Substitutions in a minibinder against a GATA-type domain-containing protein

The target is a GATA-type domain-containing protein from Bacteroidia.

Target sequence: MRYKDDPRQIVVRYPSCCAKCQTRLPKGTVAYYWPRTQTLLCDGCGEPEYRSFLSAAADEDVYAGNGNPY

Starting binder: SNDEELAEKKLEFILRFNRSQAKIFRKDPKLREENKEFLKKISNEEFAEILLDFIPDPEAEGAMKEFIRENPELISEEKGEKILSAIREKLQ

Computed backbone of the complex, before any changes:
């Protein structure tokens, strides 16, 4: 089960457009969705922001002692 | 027709959970119509999969129940239960 506001990588299931650069996202295209803002971004616009989310989540786990192997 | 009306209702429901696309579709009626025609052709299971991409997991069953309740003339009780079962299984 995913957390409510976490961004997610999806494979587009209906003809869409990137909210930032307006590029078409045909069915089968990898994209990124932010539930908090209900925003869909293409790979180029969304992947860097998604990667930053993953880094912040990993840092939070280390800070709390959950993900620190050392 | 029922097919046209159901596709319109499906599109309206999807756009509740994807504000960025709602904004784009308001400015591009051809793209909106393309999506409505697409939604005429998909199964109820495919529709549920689309919604699961955009609806937070804790809210997905409730949102689908609302859609079914809003459209009793378009979605039979039997079909509604099949969709809900599929959503529950995917969330396990």

All structures here are computed, so every effect on binding is a prediction rather than a measurement.

Trial 1. Binder Gln21 rests against target Ser16 and Leu40 and hydrogen-bonds to the Cys17 backbone. Binder Asn35 touches target Pro15 and bonds to its backbone. What do Q21I and N35D do together?

Prediction: The pair is expected to reduce affinity, and the starting design stays. The variant cannot be placed reliably on the target. Neither new side chain can donate a hydrogen bond as the amides could, which may explain the loss.

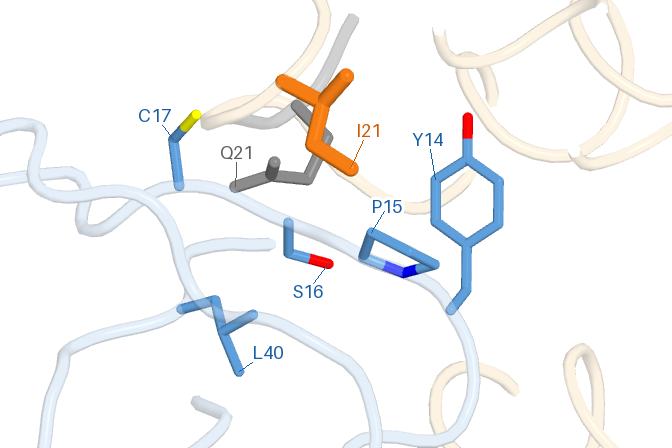
Q21I near target Ser16, Cys17 and Leu40, with the old side chain gray, the new one orange and target residues blue. Each close-up shows one of several predicted models, with close polar atoms joined by dashes; the text counts only contacts that most of the models share.

Trial 2. Leu11 and Leu15, in the binder's first helix, make no lasting target contact. Do L11I and L15I matter?

Prediction: They bring a predicted loss and are dropped. Neither isoleucine engages the target, and an added contact between binder Ser20 and target Ala19 does not explain the result. Beta-branched isoleucine may suit this helix less well.

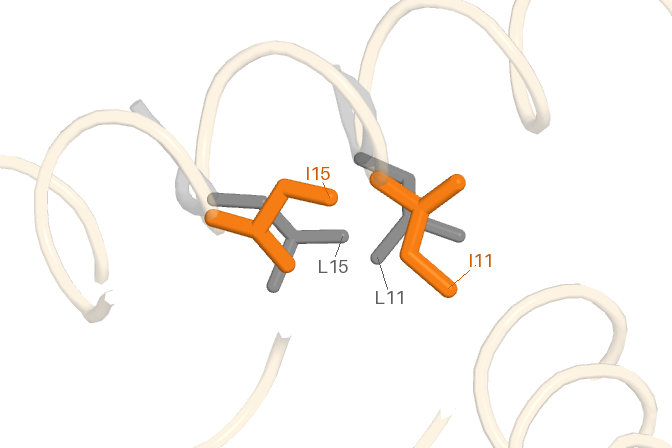
L11I and L15I, with no target residue near enough to draw.

Trial 3. The binder's loop residue Asn18 hydrogen-bonds to target Tyr14, while binder Gln21 meets target Ser16, Cys17 and Leu40. How do N18M and Q21R fare?

Prediction: A large predicted loss rules them out, and no dependable binding geometry emerges. Methionine lacks the amide's bonding ability, and arginine may be too long for its site.

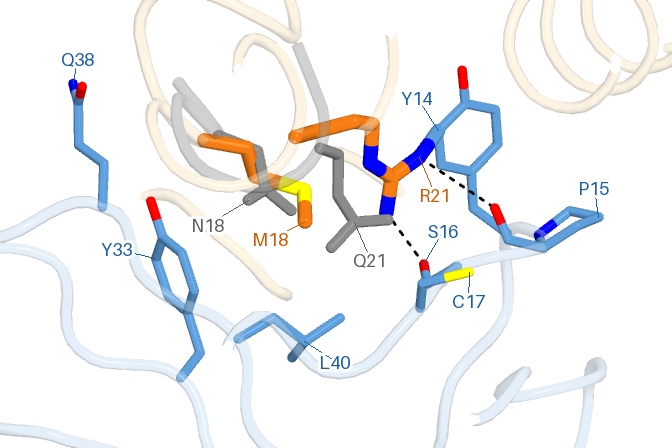
N18M and Q21R among target Tyr14, Ser16, Cys17 and Leu40.

Trial 4. The backbone of binder Leu52 hydrogen-bonds to target Arg8, and binder Glu59 forms a salt bridge with target Lys4. What follows from L52Q and E59R?

Prediction: Expected affinity is about unchanged, and the pair is not kept. Both interactions disappear, while binder Asn35 trades target Pro15 for Tyr14. The lost links may contribute little, or the rearrangement may offset them.

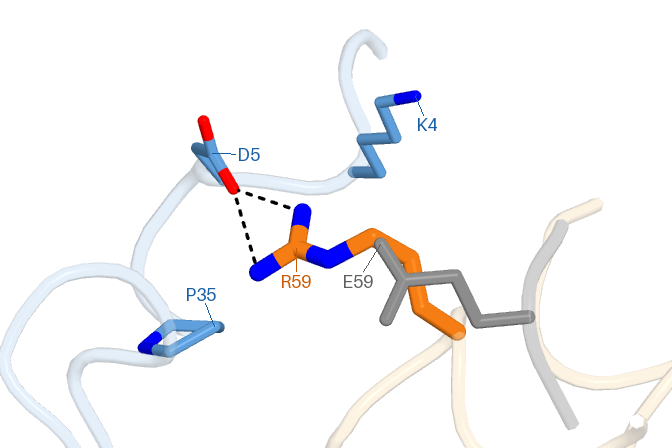
E59R beside target Lys4, Asp5 and Pro35.

Trial 5. Binder Ile55, in a loop, grazes target Arg8. In the following helix, Asp57 touches target Met1 and Glu59 pairs with target Lys4. What happens with I55N, D57A and E59Q?

Prediction: Modelled affinity holds roughly steady, so the starting design remains. Binder Asn55 and Gln59 only brush their partners, and Ala57 has none. This suggests that the target's N-terminal stretch offers little grip.

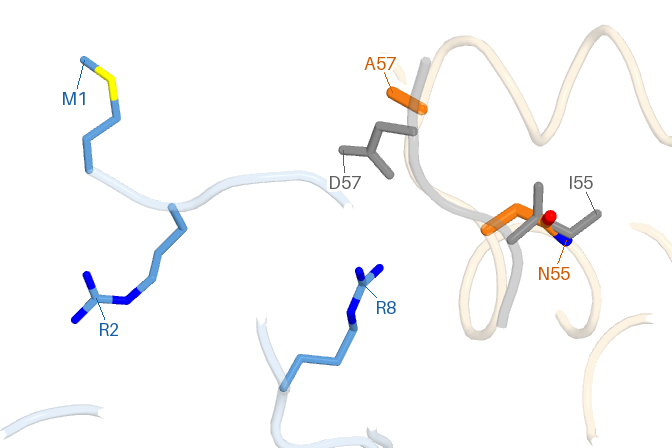
I55N and D57A near target Met1, Arg2 and Arg8.

Trial 6. In the binder's fourth helix, Glu49 forms a salt bridge with target Arg13, and Ile50 lies against target Arg13 and Tyr14. What is the effect of E49K and I50Q?

Prediction: They are expected to reduce affinity and are set aside. Binder Lys49 hardly reaches target Arg13, while binder Gln50 keeps both neighbors. Like charges side by side, or a polar amide against the tyrosine ring, could be responsible.

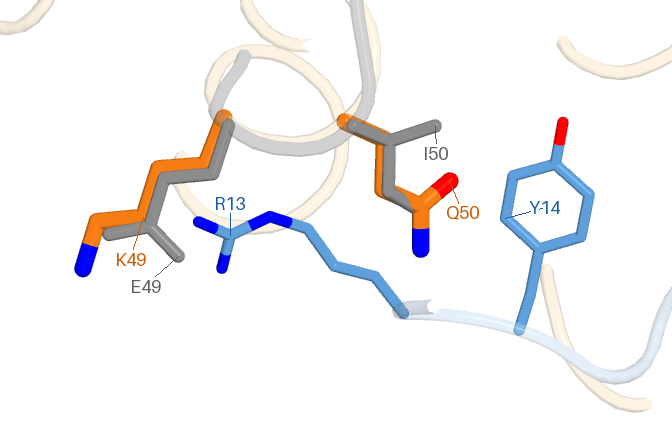
E49K and I50Q with target Arg13 and Tyr14.

Trial 7. Binder Gln21 bonds to the target's Cys17 backbone and touches Ser16 and Leu40, while the backbone of binder Leu52 bonds to target Arg8. What do Q21N and L52R bring?

Prediction: A predicted gain makes this the best design so far. Binder Asn21 keeps the backbone bond and nestles against target Cys17. Binder Arg52 only skims target Arg8 and Arg13, and binder Glu49 loses its salt bridge. Binder Asn35 and Leu39 pick up contacts with target Tyr14. The shorter amide may fit more snugly, but neither substitution is tested alone.

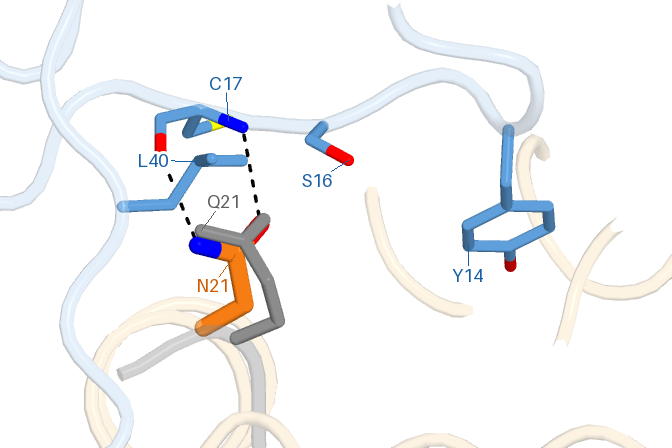
Q21N beside target Ser16, Cys17 and Leu40.

Trial 8. Binder Ile14 and Asn35 both touch target Tyr14, the asparagine also through hydrogen bonds. How do I14M and N35I compare with the best design so far?

Prediction: The result is a predicted loss, and neither is kept. Binder Met14 still meets the tyrosine, but binder Ile35 sits against target Pro15 without hydrogen bonding. Losing that polar attachment is a plausible cause.

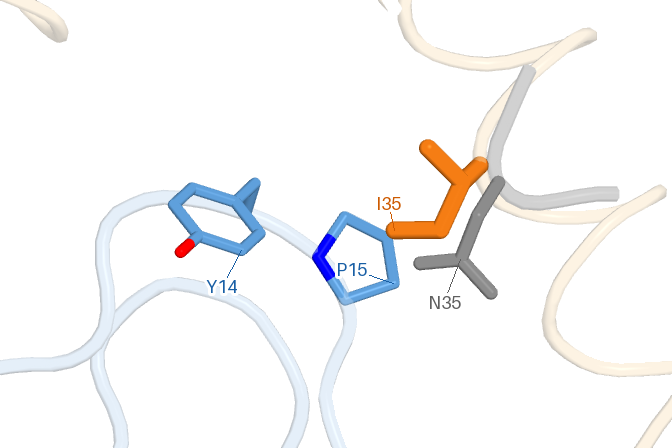
N35I next to target Tyr14 and Pro15.

Trial 9. Binder Asn18 lightly contacts target Ser16, Gln38 and Leu40, and binder Glu34 pairs with target Arg24. Binder Asp53 forms a salt bridge with target Arg13, bonds to its backbone and also contacts target Arg8 and Ile10. What comes of N18K, E34G and D53T?

Prediction: The set is expected to reduce affinity sharply and is discarded. Its placement is uncertain. Removing the acidic partners of both arginines is a likely cause, and glycine may also loosen the binder's third helix.

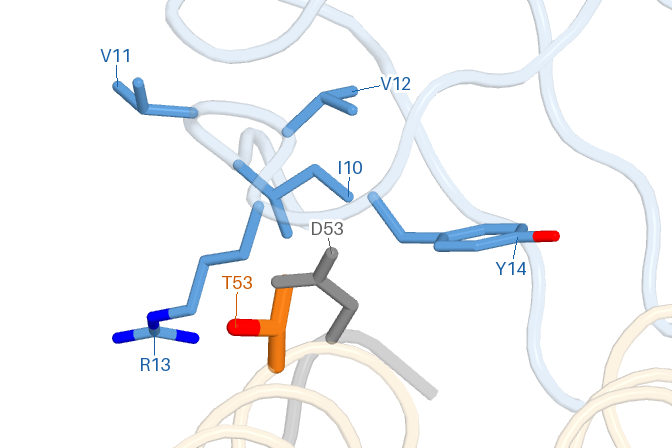
D53T laid onto the earlier design's pose, near target Ile10, Arg13 and Tyr14.

Trial 10. Lys30 and Arg32, in the binder's third helix, have no persistent target contact, and binder Arg52 skims target Arg8 and Arg13. What do K30E, R32Q and R52L do?

Prediction: They give a large predicted gain and form the best design so far. Binder Glu30 and Gln32 stay off the target, and the restored Leu52 just brushes target Arg8. Elsewhere, binder Asn18 regains its bond to target Tyr14, and binder Leu31 meets target Pro15. Direct contacts of the new residues explain little, though less positive charge may ease the approach to the target's arginines.

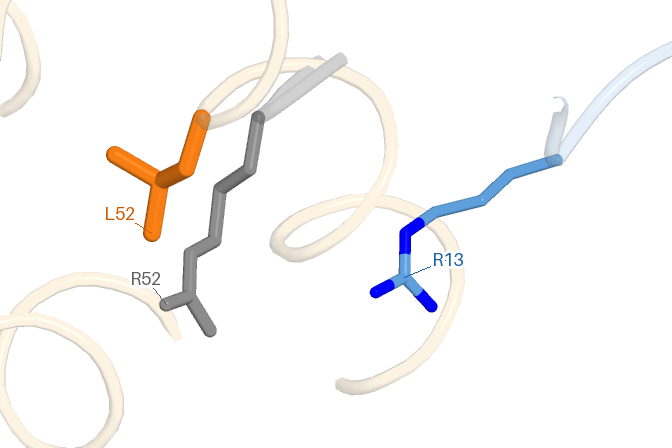
R52L near target Arg13.

Trial 11. Binder Glu34 and Asn35 both lie against target Pro15. The glutamate also pairs with target Arg24, and the asparagine bonds to the proline's backbone. How do E34Q and N35M fare?

Prediction: The predicted loss is large, and the pair is rejected. No trustworthy complex results. Glutamine cannot form the salt bridge and methionine's side chain cannot donate the hydrogen bond, so the third helix probably loses its hold.

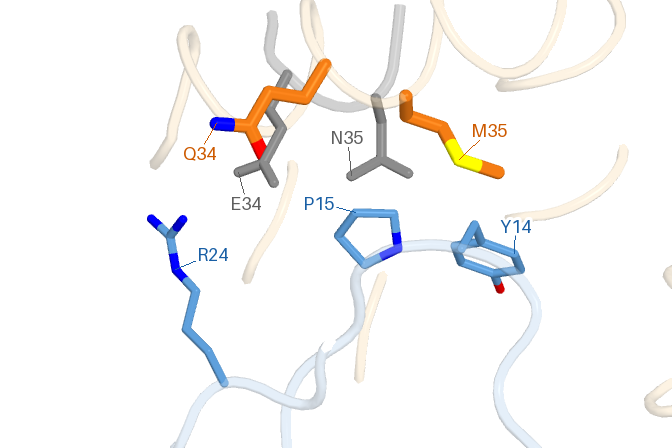
E34Q and N35M with target Tyr14, Pro15 and Arg24.

Trial 12. Binder Ile14 leans on target Tyr14, while binder Asn21 and Asn35 bond to the target backbone at Cys17 and Pro15, respectively. What follows from I14T, N21H and N35E?

Prediction: These substitutions are expected to reduce affinity greatly and are not carried forward. The binder's position is unresolved. Bulkier histidine and charged glutamate may be poor partners for that backbone, and threonine offers the tyrosine less nonpolar surface.

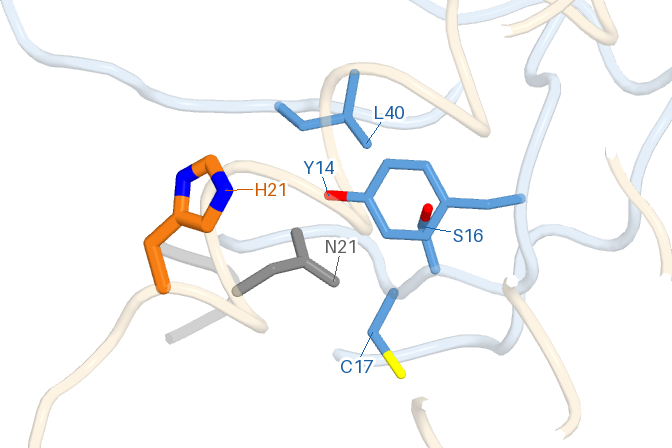
N21H overlaid on the earlier design's pose, beside target Ser16, Cys17 and Leu40.

Trial 13. Binder Leu31 touches target Pro15 and Arg24, and binder Phe54 sits among target Ile10, Tyr14 and Tyr33. What is the effect of L31K and F54I?

Prediction: A large predicted loss leaves the best design so far in place. Binder Lys31 now meets target Cys17, and binder Ile54 retains only target Tyr33. Isoleucine seems too small to span the patch the ring covered, and the target arginine may repel lysine.

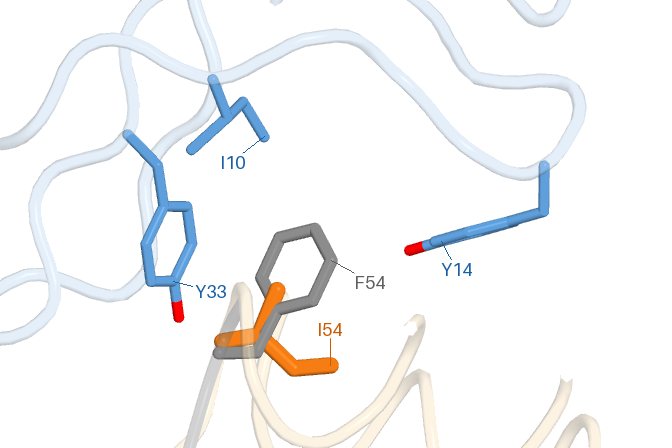
F54I among target Ile10, Tyr14 and Tyr33.

Trial 14. Binder Ile24 rests on target Cys17, while binder Asp53 pairs with target Arg13 and contacts Arg8 and Ile10. What happens with I24S and D53A?

Prediction: They are expected to reduce affinity steeply and are dropped. The modelled complex is too uncertain to read. The smaller side chains give up nonpolar surface and a negative charge, either of which could matter.

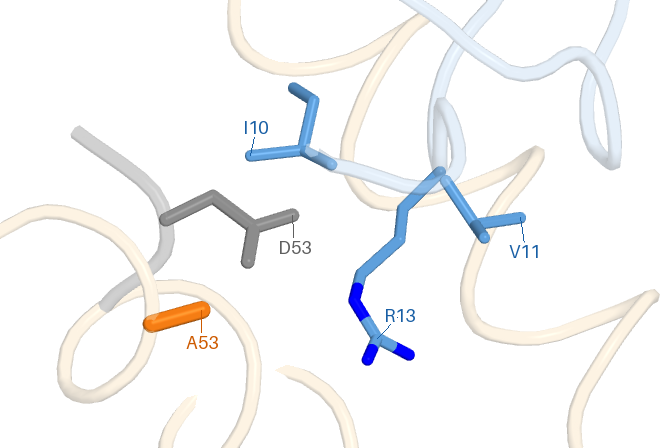
D53A placed on the earlier design's pose, with target Ile10, Val11 and Arg13.

Trial 15. Binder Arg19 lies against target Gln38, their backbones hydrogen-bonded. Binder Asn21 and Asn35 hold the target backbone at Cys17 and Pro15. What do R19L, N21D and N35Y bring?

Prediction: The set fails with a large predicted loss and no reliable placement. Aspartate matches asparagine in size but cannot donate to a backbone carbonyl, which may contribute, as may tyrosine's bulk. Leucine's share cannot be separated.

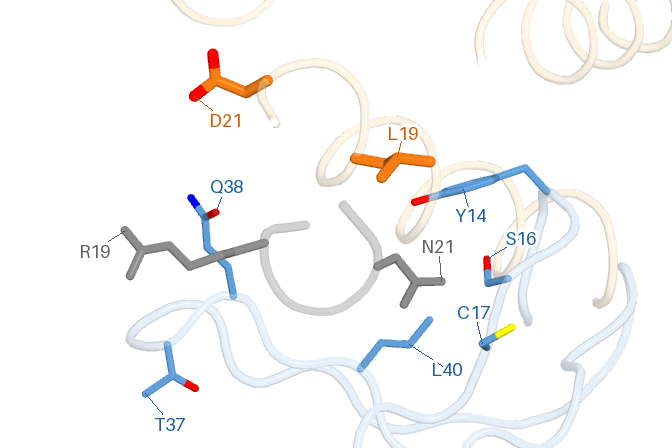
R19L and N21D laid onto the earlier design's pose, near target Cys17, Gln38 and Leu40.

Trial 16. Glu37 and Glu81, in the binder's third and sixth helices, have no regular partner on the target. Do E37K and E81R matter?

Prediction: The pair is expected to enhance affinity and joins the best design so far. Neither new residue engages the target. Binder Arg19 changes its bonding to target Gln38, and binder Ser20 trades a bond to target Leu40 for bonds to Thr39 and the Thr37 backbone. The effect appears indirect, and the contacts do not show how it arises.

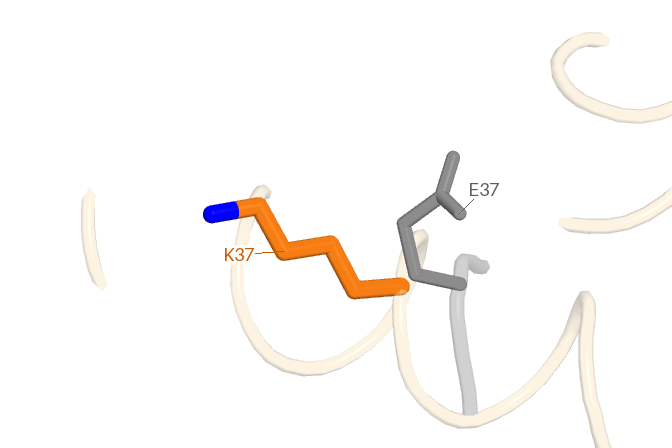
E37K, with no target residue close enough to show.

Trial 17. Binder Ile14 and Ile50 both touch target Tyr14, the latter also reaching target Arg13. Binder Asn35 bonds to the backbone of target Pro15. How do I14M, N35Y and I50M fare?

Prediction: They produce a large predicted loss and are not kept. Binder Met14 leaves the target, Met50 loses the arginine, and Tyr35 touches target Tyr14 and Pro15 without the hydrogen bond. The bonds gained in the previous trial also vanish. Aromatic contact apparently cannot make up for these losses.

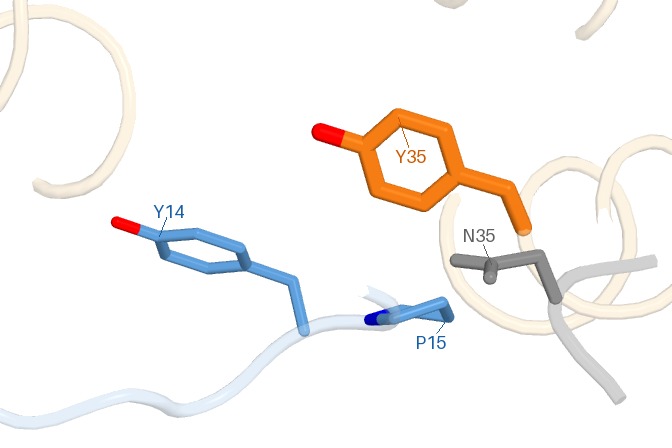
N35Y beside target Tyr14 and Pro15.

The best design overall comes from trial 16. It carries Q21N, K30E, R32Q, E37K and E81R, for a large predicted gain over the start.

Final binder: SNDEELAEKKLEFILRFNRSNAKIFRKDPELQEENKKFLKKISNEEFAEILLDFIPDPEAEGAMKEFIRENPELISEEKGRKILSAIREKLQ

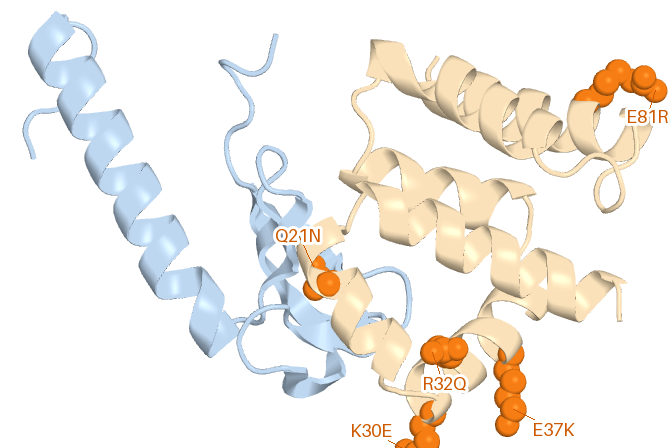
The final complex, with the target pale blue, the binder pale orange and side chains that differ from the start as orange spheres.

The predictions favor nonpolar side chains around target Tyr14, supplied by binder Ile14, Phe25, Phe38, Ile50 and Phe54, whose ring also reaches target Ile10 and Tyr33. Binder Ile24 and Leu31 extend this cover to target Cys17 and Pro15. They also favor small hydrogen-bond donors: binder Asn21 and Asn35 against the target backbone, and binder Asn18 at target Tyr14. Binder Arg19 and Ser20 hold the target's Gln38 strand through backbone bonds. Acidic side chains face the target's arginines, with binder Glu49 and Asp53 at Arg13, and binder Asp28 and Glu34 at Arg24.

Because substitutions always come in groups, each preference is an inference. Links to the target's N-terminal stretch look dispensable, and charges away from the interface seem to matter without following a simple net-charge rule. The predictions argue against disturbing binder Leu11 and Leu15, shrinking the nonpolar contacts, removing the acids that face target Arg13 and Arg24, or putting nonpolar, aromatic or charged side chains at binder positions 21 and 35.